# Mutating a minibinder against an ACT domain-containing protein

The starting design is a 76-residue minibinder that lays its fourth helix across helices and strands of an ACT domain-containing protein from Planctomycetia.

Target sequence: MVQFSIFLANRVGKMMELVKWLDEQHVRIAALAVHEASDHAVVRVVTSNANVTRSVLTEQHLTFIESDILVVALDRDHTLSDMCRFVLSAELNIRFTYPLFGWEGGPAAIALAIDDPTMAGQILRRKEFRLLGEADMPSLPV

Starting binder sequence: NDFFYRIGKMSLEELRRVAREFFAEYPDAVLFGYTKEYVERLLDEAQKARDEGREDEFFIKMTQIANALIMLILSQ

Folding the sequences together gives this model.
Amino acid sequence: MVQFSIFLANRVGKMMELVKWLDEQHVRIAALAVHEASDHAVVRVVTSNANVTRSVLTEQHLTFIESDILVVALDRDHTLSDMCRFVLSAELNIRFTYPLFGWEGGPAAIALAIDDPTMAGQILRRKEFRLLGEADMPSLPV
Amino acid sequence: NDFFYRIGKMSLEELRRVAREFFAEYPDAVLFGYTKEYVERLLDEAQKARDEGREDEFFIKMTQIANALIMLILSQ
Repeated sequence: MVQFSIFLANRVGKMMELVKWLDEQHVRIAALAVHEASDHAVVRVVTSNANVTRSVLTEQHLTFIESDILVVALDRDHTLSDMCRFVLSAELNIRFTYPLFGWEGGPAAIALAIDDPTMAGQILRRKEFRLLGEADMPSLPV
Repeated sequence: NDFFYRIGKMSLEELRRVAREFFAEYPDAVLFGYTKEYVERLLDEAQKARDEGREDEFFIKMTQIANALIMLILSQ
């Protein structure tokens, strides 16, 4: 899955506009995390459509980077603690993690930013964790 | 699963109640940097942002509170 890291230098006033722009394109913001410093913010998003998200961010002249992350579904038998334990036991570095907002009837899930997403994905699939892609995330209604 | 969908739509008052009820049951819960003190600080900052009409800050704080509570609940 694609994560967008968006750099809002000196202000965070564009956040509600970003949400509105994506909503107007029927793109679901599946996950959103904000790291604030004194004069800027880094906004991380995972959406139902990375291609449209990239077009929106470019059209609005926002500074951003893309990175590869995992979206991991959780349940009673596939817990957050177990997920962390399995990837850390393989000496993989968790950079950060944040939850998905979800959708009605959808699974509990988290975004996992990790050094080696391919290896982490293999480990977690072997432990029967479900990894989600864009096709698993419903777009907003037209 | 529907609880996590709904928590992203909760009001500040609803998030404060969820936090109070969660920490009453799990007073020592911590995950990474998500602590009771962190959540309580964010709730107060969100309250102040709303009271002062700072909508963008309020939205950011509400997002951070929701994320912290979801992660803490998932860790139990």

Along helix 4, the binder's Asp56, Phe59, Ile60 and Thr63 cover a largely nonpolar target patch that includes Val12, Met15, Met16 and Leu32. Binder Gln64 and Asn67 hydrogen-bond to a target strand, while Ile70 and Met71 rest on target Pro99. Near the binder's N-terminus, Asp2, Phe4 and Tyr5 engage the target loop from Phe101 to Ala108.

Every structure and every effect on binding described here comes from computation rather than experiment. Each design is made from, and compared with, the best so far, called the incumbent.

## Design 1: Q64I

Q64I is predicted to be strongly deleterious. Gln64, on helix 4, hydrogen-bonds to the target's Val34 backbone and to Glu36. The isoleucine side chain can make neither bond, which may explain why no reliable binding mode emerges.

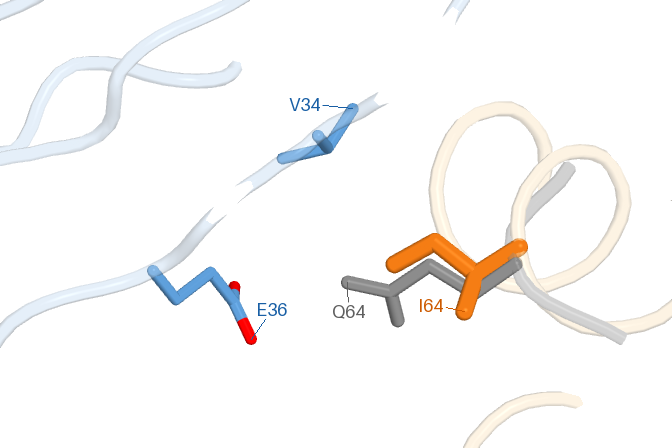
Q64I beside Val34 and Glu36, with the old side chain gray, the new one orange and target residues blue. Here and below, any dashes link polar atoms that lie close in one sampled model; some don't hold up in repeat predictions, and the text doesn't count them.

## Design 2: M71F

M71F ranks far worse. Met71 fits among the target's Leu80, Tyr98, Pro99 and Ile110, whereas the mutant cannot be placed with confidence. Both side chains are hydrophobic, so shape is the likely problem: a rigid ring cannot bend as methionine does.

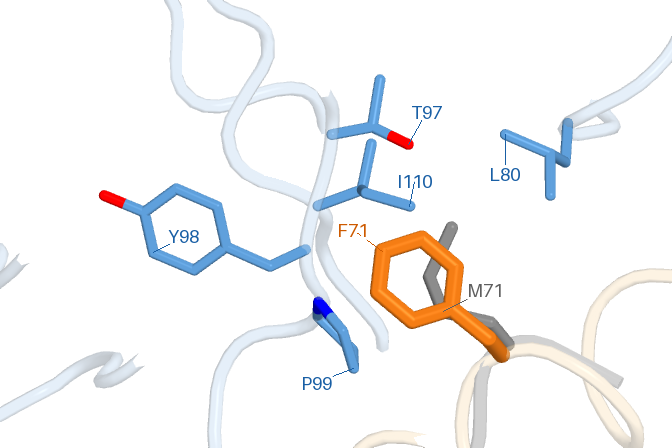
M71F among target Leu80, Tyr98, Pro99 and Ile110.

## Design 3: I60V, N67F and I70M

Together, I60V, N67F and I70M are far inferior by the score. In the incumbent, Ile60 touches target Val12, Met15 and Val34, Asn67 bonds to the target's Leu32 backbone, and both Asn67 and Ile70 meet target Pro99. The mutant has no dependable pose. Losing the asparagine's bond is a plausible cause, but the three effects cannot be separated here.

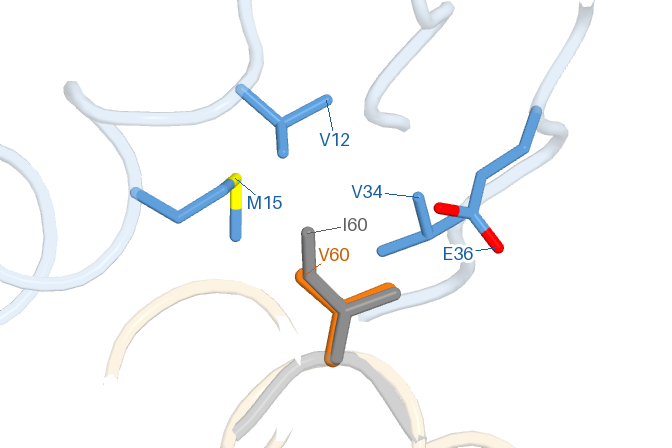
I60V overlaid on the earlier pose, near target Val12, Met15 and Val34.

## Design 4: K61R

With K61R, the binder is predicted to bind much more weakly. Lys61, on helix 4, forms a salt bridge with target Glu36. Arginine keeps the positive charge, yet the complex becomes uncertain, a result the contacts do not explain.

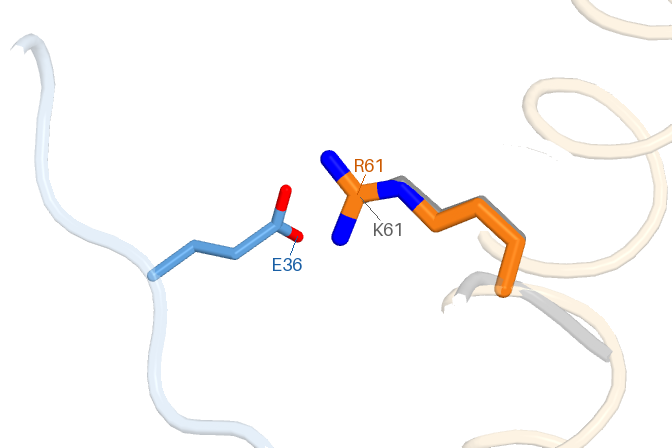
K61R overlaid on the earlier pose, beside target Glu36.

## Design 5: Q64W

Q64W ranks far worse. A bulky indole replaces the amide that bonds to target Val34 and Glu36, and no convincing pose remains. Tryptophan can donate a hydrogen bond, but it is probably too large to do so here.

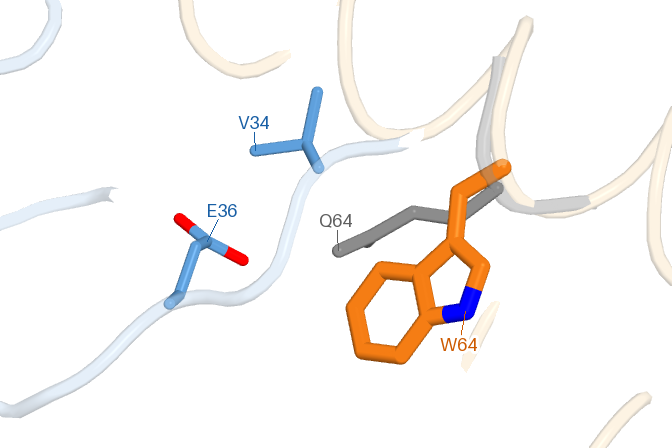
Q64W overlaid on the earlier pose, beside target Val34 and Glu36.

## Design 6: T63V

T63V is predicted to be beneficial, and this design becomes the incumbent. Both residues sit on helix 4 against target Leu32. Valine retains threonine's branched shape but exchanges its hydroxyl for a methyl group, presumably a better match for a leucine neighbor.

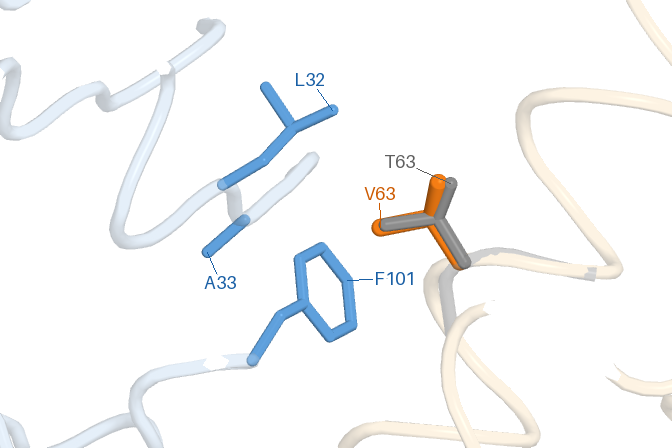
T63V with target Leu32, Ala33 and Phe101.

## Design 7: D56E, F59R and Q64I

The combination of D56E, F59R and Q64I is inferior by the score. Glu56 keeps the aspartate's hydrogen bond to the target's Gly13 backbone and adds one to that of Met15. However, Phe59 covers target Met15, Met16, Val19 and Leu32, while Arg59 reaches only Met16. Ile64 merely grazes target Val34 and Glu36, without glutamine's bonds. The losses seem to outweigh the gain, though no single mutation can be blamed.

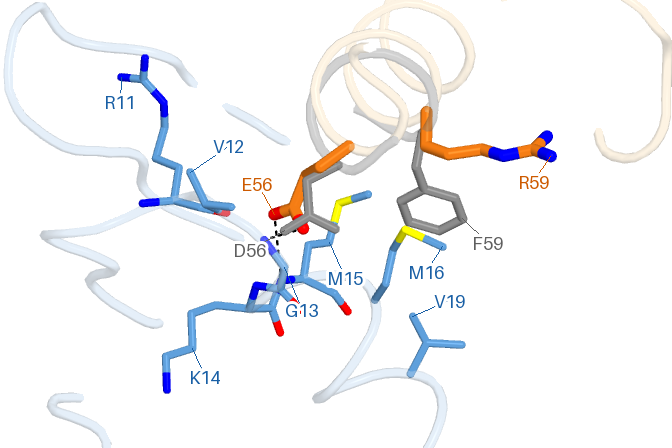
D56E and F59R near target Gly13, Met15, Met16 and Val19.

## Design 8: D56A

D56A is predicted to be neutral and is not kept. Asp56 bonds to the target's Gly13 backbone and touches Met16, whereas alanine rests against target Val12. Either the bond contributes little or the new nonpolar contact compensates for it.

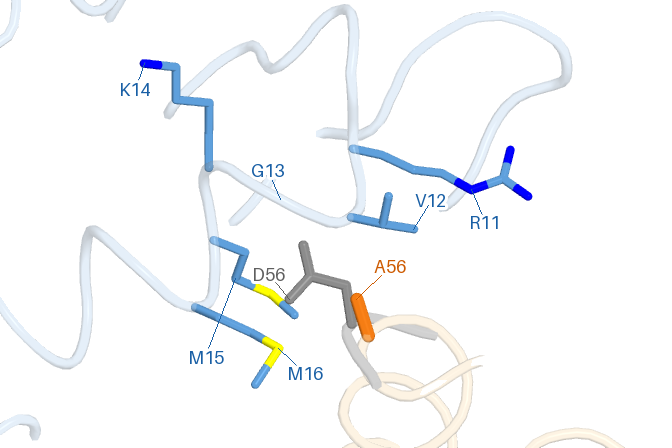
D56A near target Val12, Gly13 and Met16.

## Design 9: D2S, F4E and N67F

Combining D2S, F4E and N67F is predicted to be highly deleterious. In the incumbent, Asp2 bonds to the target's Gly105 backbone, Phe4 lies against target Ala108, and Asn67 bonds to the target's Leu32 backbone. The mutant's placement is unreliable. N67F, shared with design 3, is a suspect, but neither design isolates it.

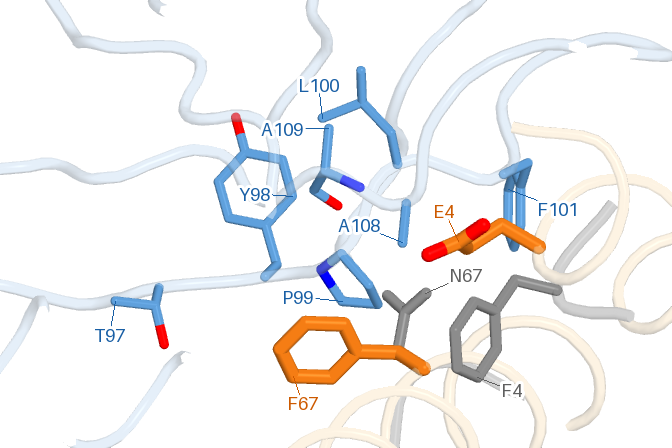
N67F and F4E overlaid on the earlier pose, near target Pro99, Phe101 and Ala108.

## Design 10: E57M

E57M ranks about level with the incumbent, which stays. Glu57, on helix 4, has no consistent target partner, and methionine only brushes target Glu36. Binder Tyr5 also loses contact with target Gly102. Position 57 appears too peripheral for a hydrophobic side chain to help.

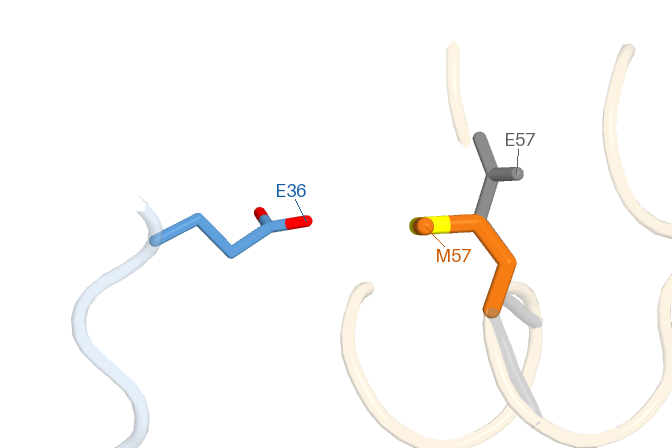
E57M beside target Glu36.

## Design 11: I60V

I60V alone is predicted to be neutral and is not adopted. In this incumbent, Ile60 meets target Val34 and Glu36, while the shorter valine meets Val12, Met15 and Val34. Binder Tyr5 again loses target Gly102. Either branched residue seems adequate, making I60V an unlikely sole cause of the result in design 3.

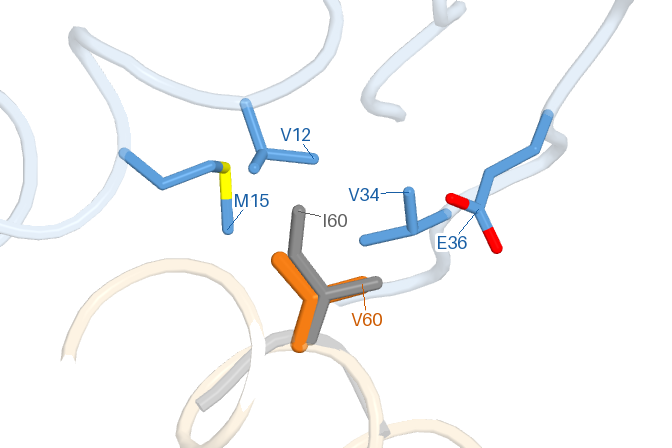
I60V with target Val12, Met15, Val34 and Glu36.

## Design 12: F4A, I60V and Q64H

The design carrying F4A, I60V and Q64H is superior by the score, and all three join T63V in the incumbent. On helix 1, Ala4 touches target Phe101 in place of Phe4's partner, Ala108. Val60 retains target Val34 and Glu36. His64 keeps a hydrogen bond to Glu36 and leans against Val34 instead of bonding to its backbone.

Elsewhere, binder Ala66 gains contact with target Phe101, while Tyr5 loses target Gly102, Met71 loses target Leu80 and Lys61 loses its salt bridge. Histidine, compact and polar, plausibly preserves a role that isoleucine and tryptophan cannot fill. The improvement nevertheless belongs to the combination.

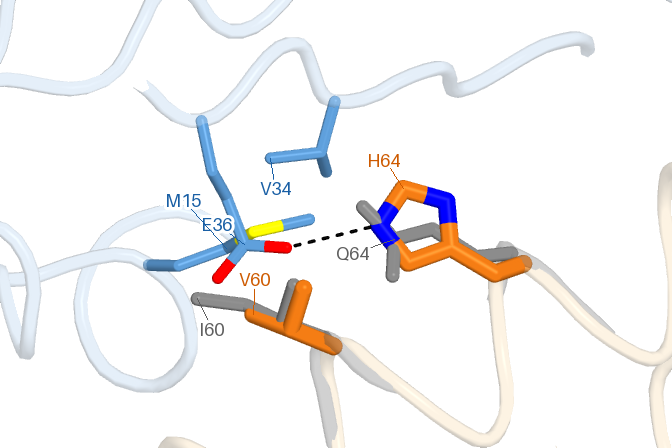
I60V and Q64H with target Met15, Val34 and Glu36.

## Design 13: M71K

The M71K mutant is predicted to bind far more weakly. Met71 lies against target Pro99 and Ile110, and with lysine no trustworthy complex forms. Lysine is similarly long and flexible, so the likely cost is placing a charge in a nonpolar site.

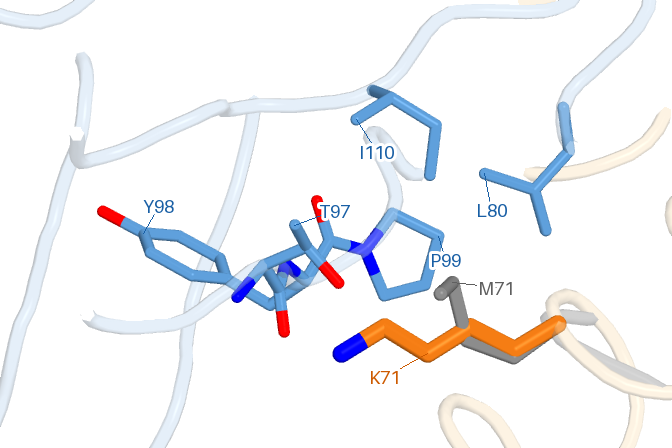
M71K overlaid on the earlier pose, among target Leu80, Tyr98, Pro99 and Ile110.

## Design 14: D2E

D2E ranks worse. Asp2, in the binder's N-terminal loop, bonds to the target's Gly105 backbone, but glutamate only skims Gly106. Binder Met71 regains target Leu80, while Ala66 loses target Phe101. With the charge unchanged, the extra methylene probably spoils the hydrogen-bond geometry.

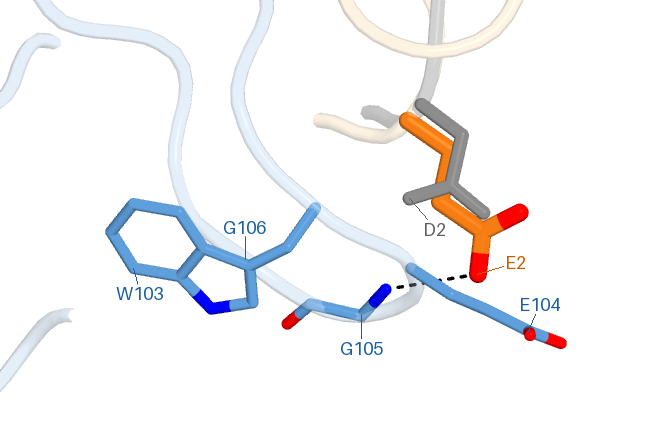
D2E beside target Trp103, Glu104, Gly105 and Gly106.

## Design 15: F32T

F32T is greatly inferior by the score. The binder's Phe32, a loop residue, makes only glancing contact with target Thr97, yet the threonine mutant has no well-defined pose. The interface contacts do not explain this; the ring may support the binder's own fold.

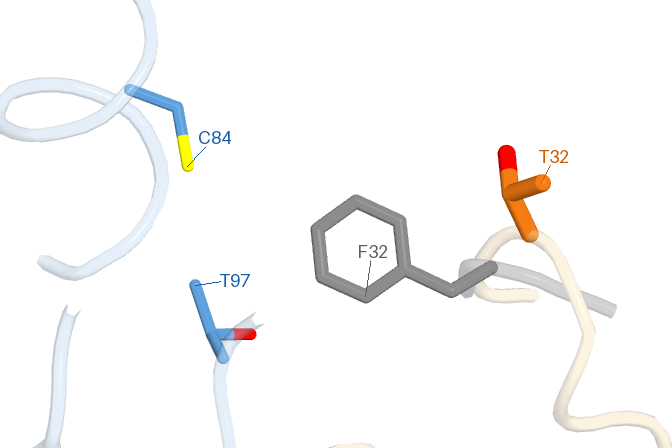
F32T overlaid on the earlier pose, near target Cys84 and Thr97.

## Design 16: L31R

L31R is predicted to be severely deleterious. Leu31, in the same binder loop, scarcely reaches target Leu80, and arginine leaves the binding mode unresolved. So slight a contact cannot account for the effect. A long, charged side chain might disturb the loop or sit poorly near that target leucine.

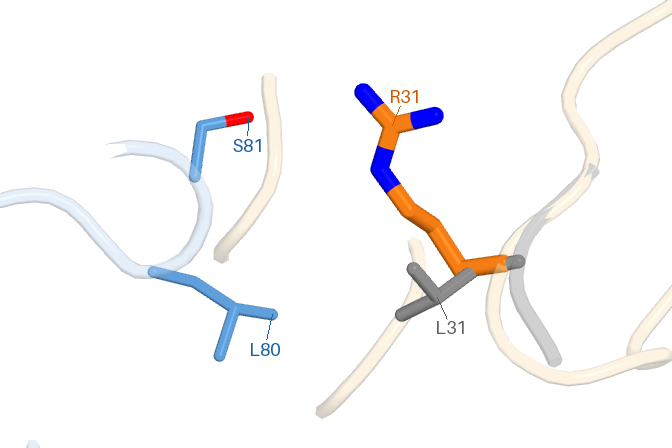
L31R overlaid on the earlier pose, near target Leu80 and Ser81.

## Design 17: N1S

With N1S, the binder is predicted to bind more tightly, and it becomes the incumbent. At the N-terminus, asparagine and serine alike only graze target Gly106 and Ala108, and binder Ala4 loses contact with target Phe101. These contacts offer no reason for the gain.

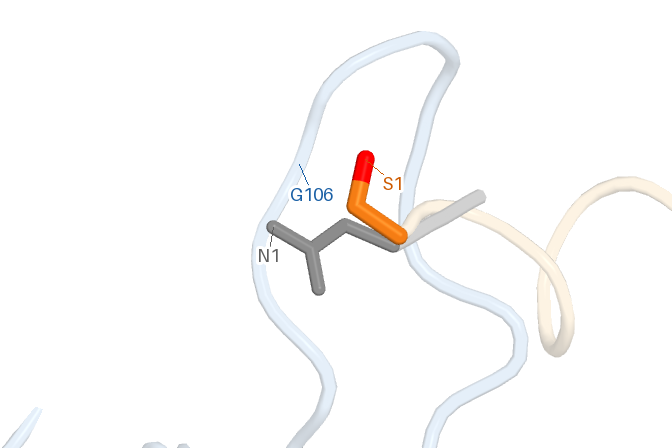
N1S beside target Gly106.

## Design 18: N67A

N67A ranks far worse. Asn67 bonds to the target's Leu32 backbone and touches Pro99 and Phe101, of which alanine retains only Pro99. Binder Val63 picks up target Phe101, but His64 loses both target Val34 and its bond to Glu36. This single mutation suggests that Asn67 helps hold helix 4 in register along the target strand.

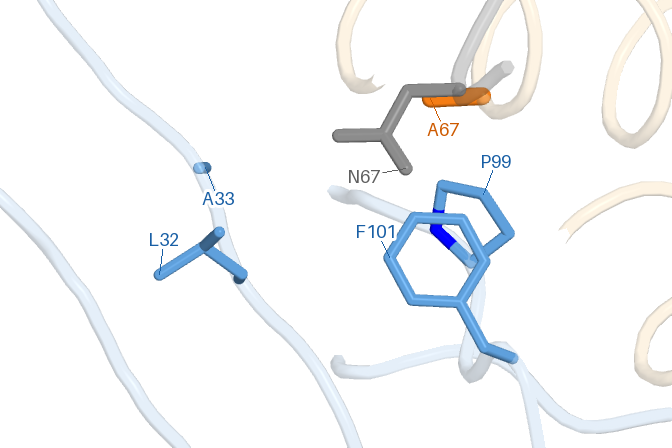
N67A with target Leu32, Ala33, Pro99 and Phe101.

## The resulting binder: N1S, F4A, I60V, T63V and Q64H

Design 17 is the best overall. It ranks far better than the start, and its interface is predicted with confidence.

Final binder sequence: SDFAYRIGKMSLEELRRVAREFFAEYPDAVLFGYTKEYVERLLDEAQKARDEGREDEFFVKMVHIANALIMLILSQ

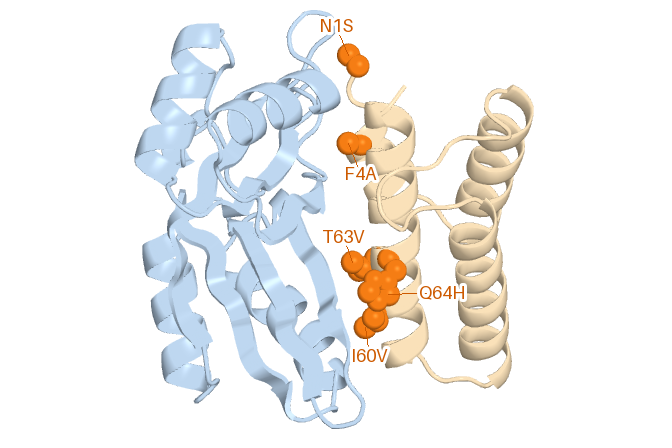
The final complex, with the target pale blue, the binder pale orange and side chains that differ from the start as orange spheres.

## What this target wants from a binder

The predictions favor a helix with a polar center and nonpolar flanks. At the center, binder position 67 is best kept as asparagine, bonded to the target's Leu32 backbone, and position 64 suits glutamine or histidine, bonded to target Glu36. On one flank, Phe59, valine or isoleucine at 60, and valine at 63 cover the target surface around Met15, Leu32 and Val34. On the other, Ala66, Ile70, Met71 and Leu74 cover the target's Pro99, Phe101 and Ile110, with flexible, uncharged methionine preferred at 71. At the N-terminus, a short Asp2 and the Tyr5 backbone hold the target loop, and serine is favored at position 1. Binder positions 56 and 57 tolerate alanine and methionine, respectively.

The predictions disfavor isoleucine or tryptophan at binder position 64, alanine at 67, phenylalanine or lysine at 71, and possibly arginine at 59. They also argue against the seemingly conservative D2E and K61R, and for keeping the binder's Leu31 and Phe32, however little those two touch the target.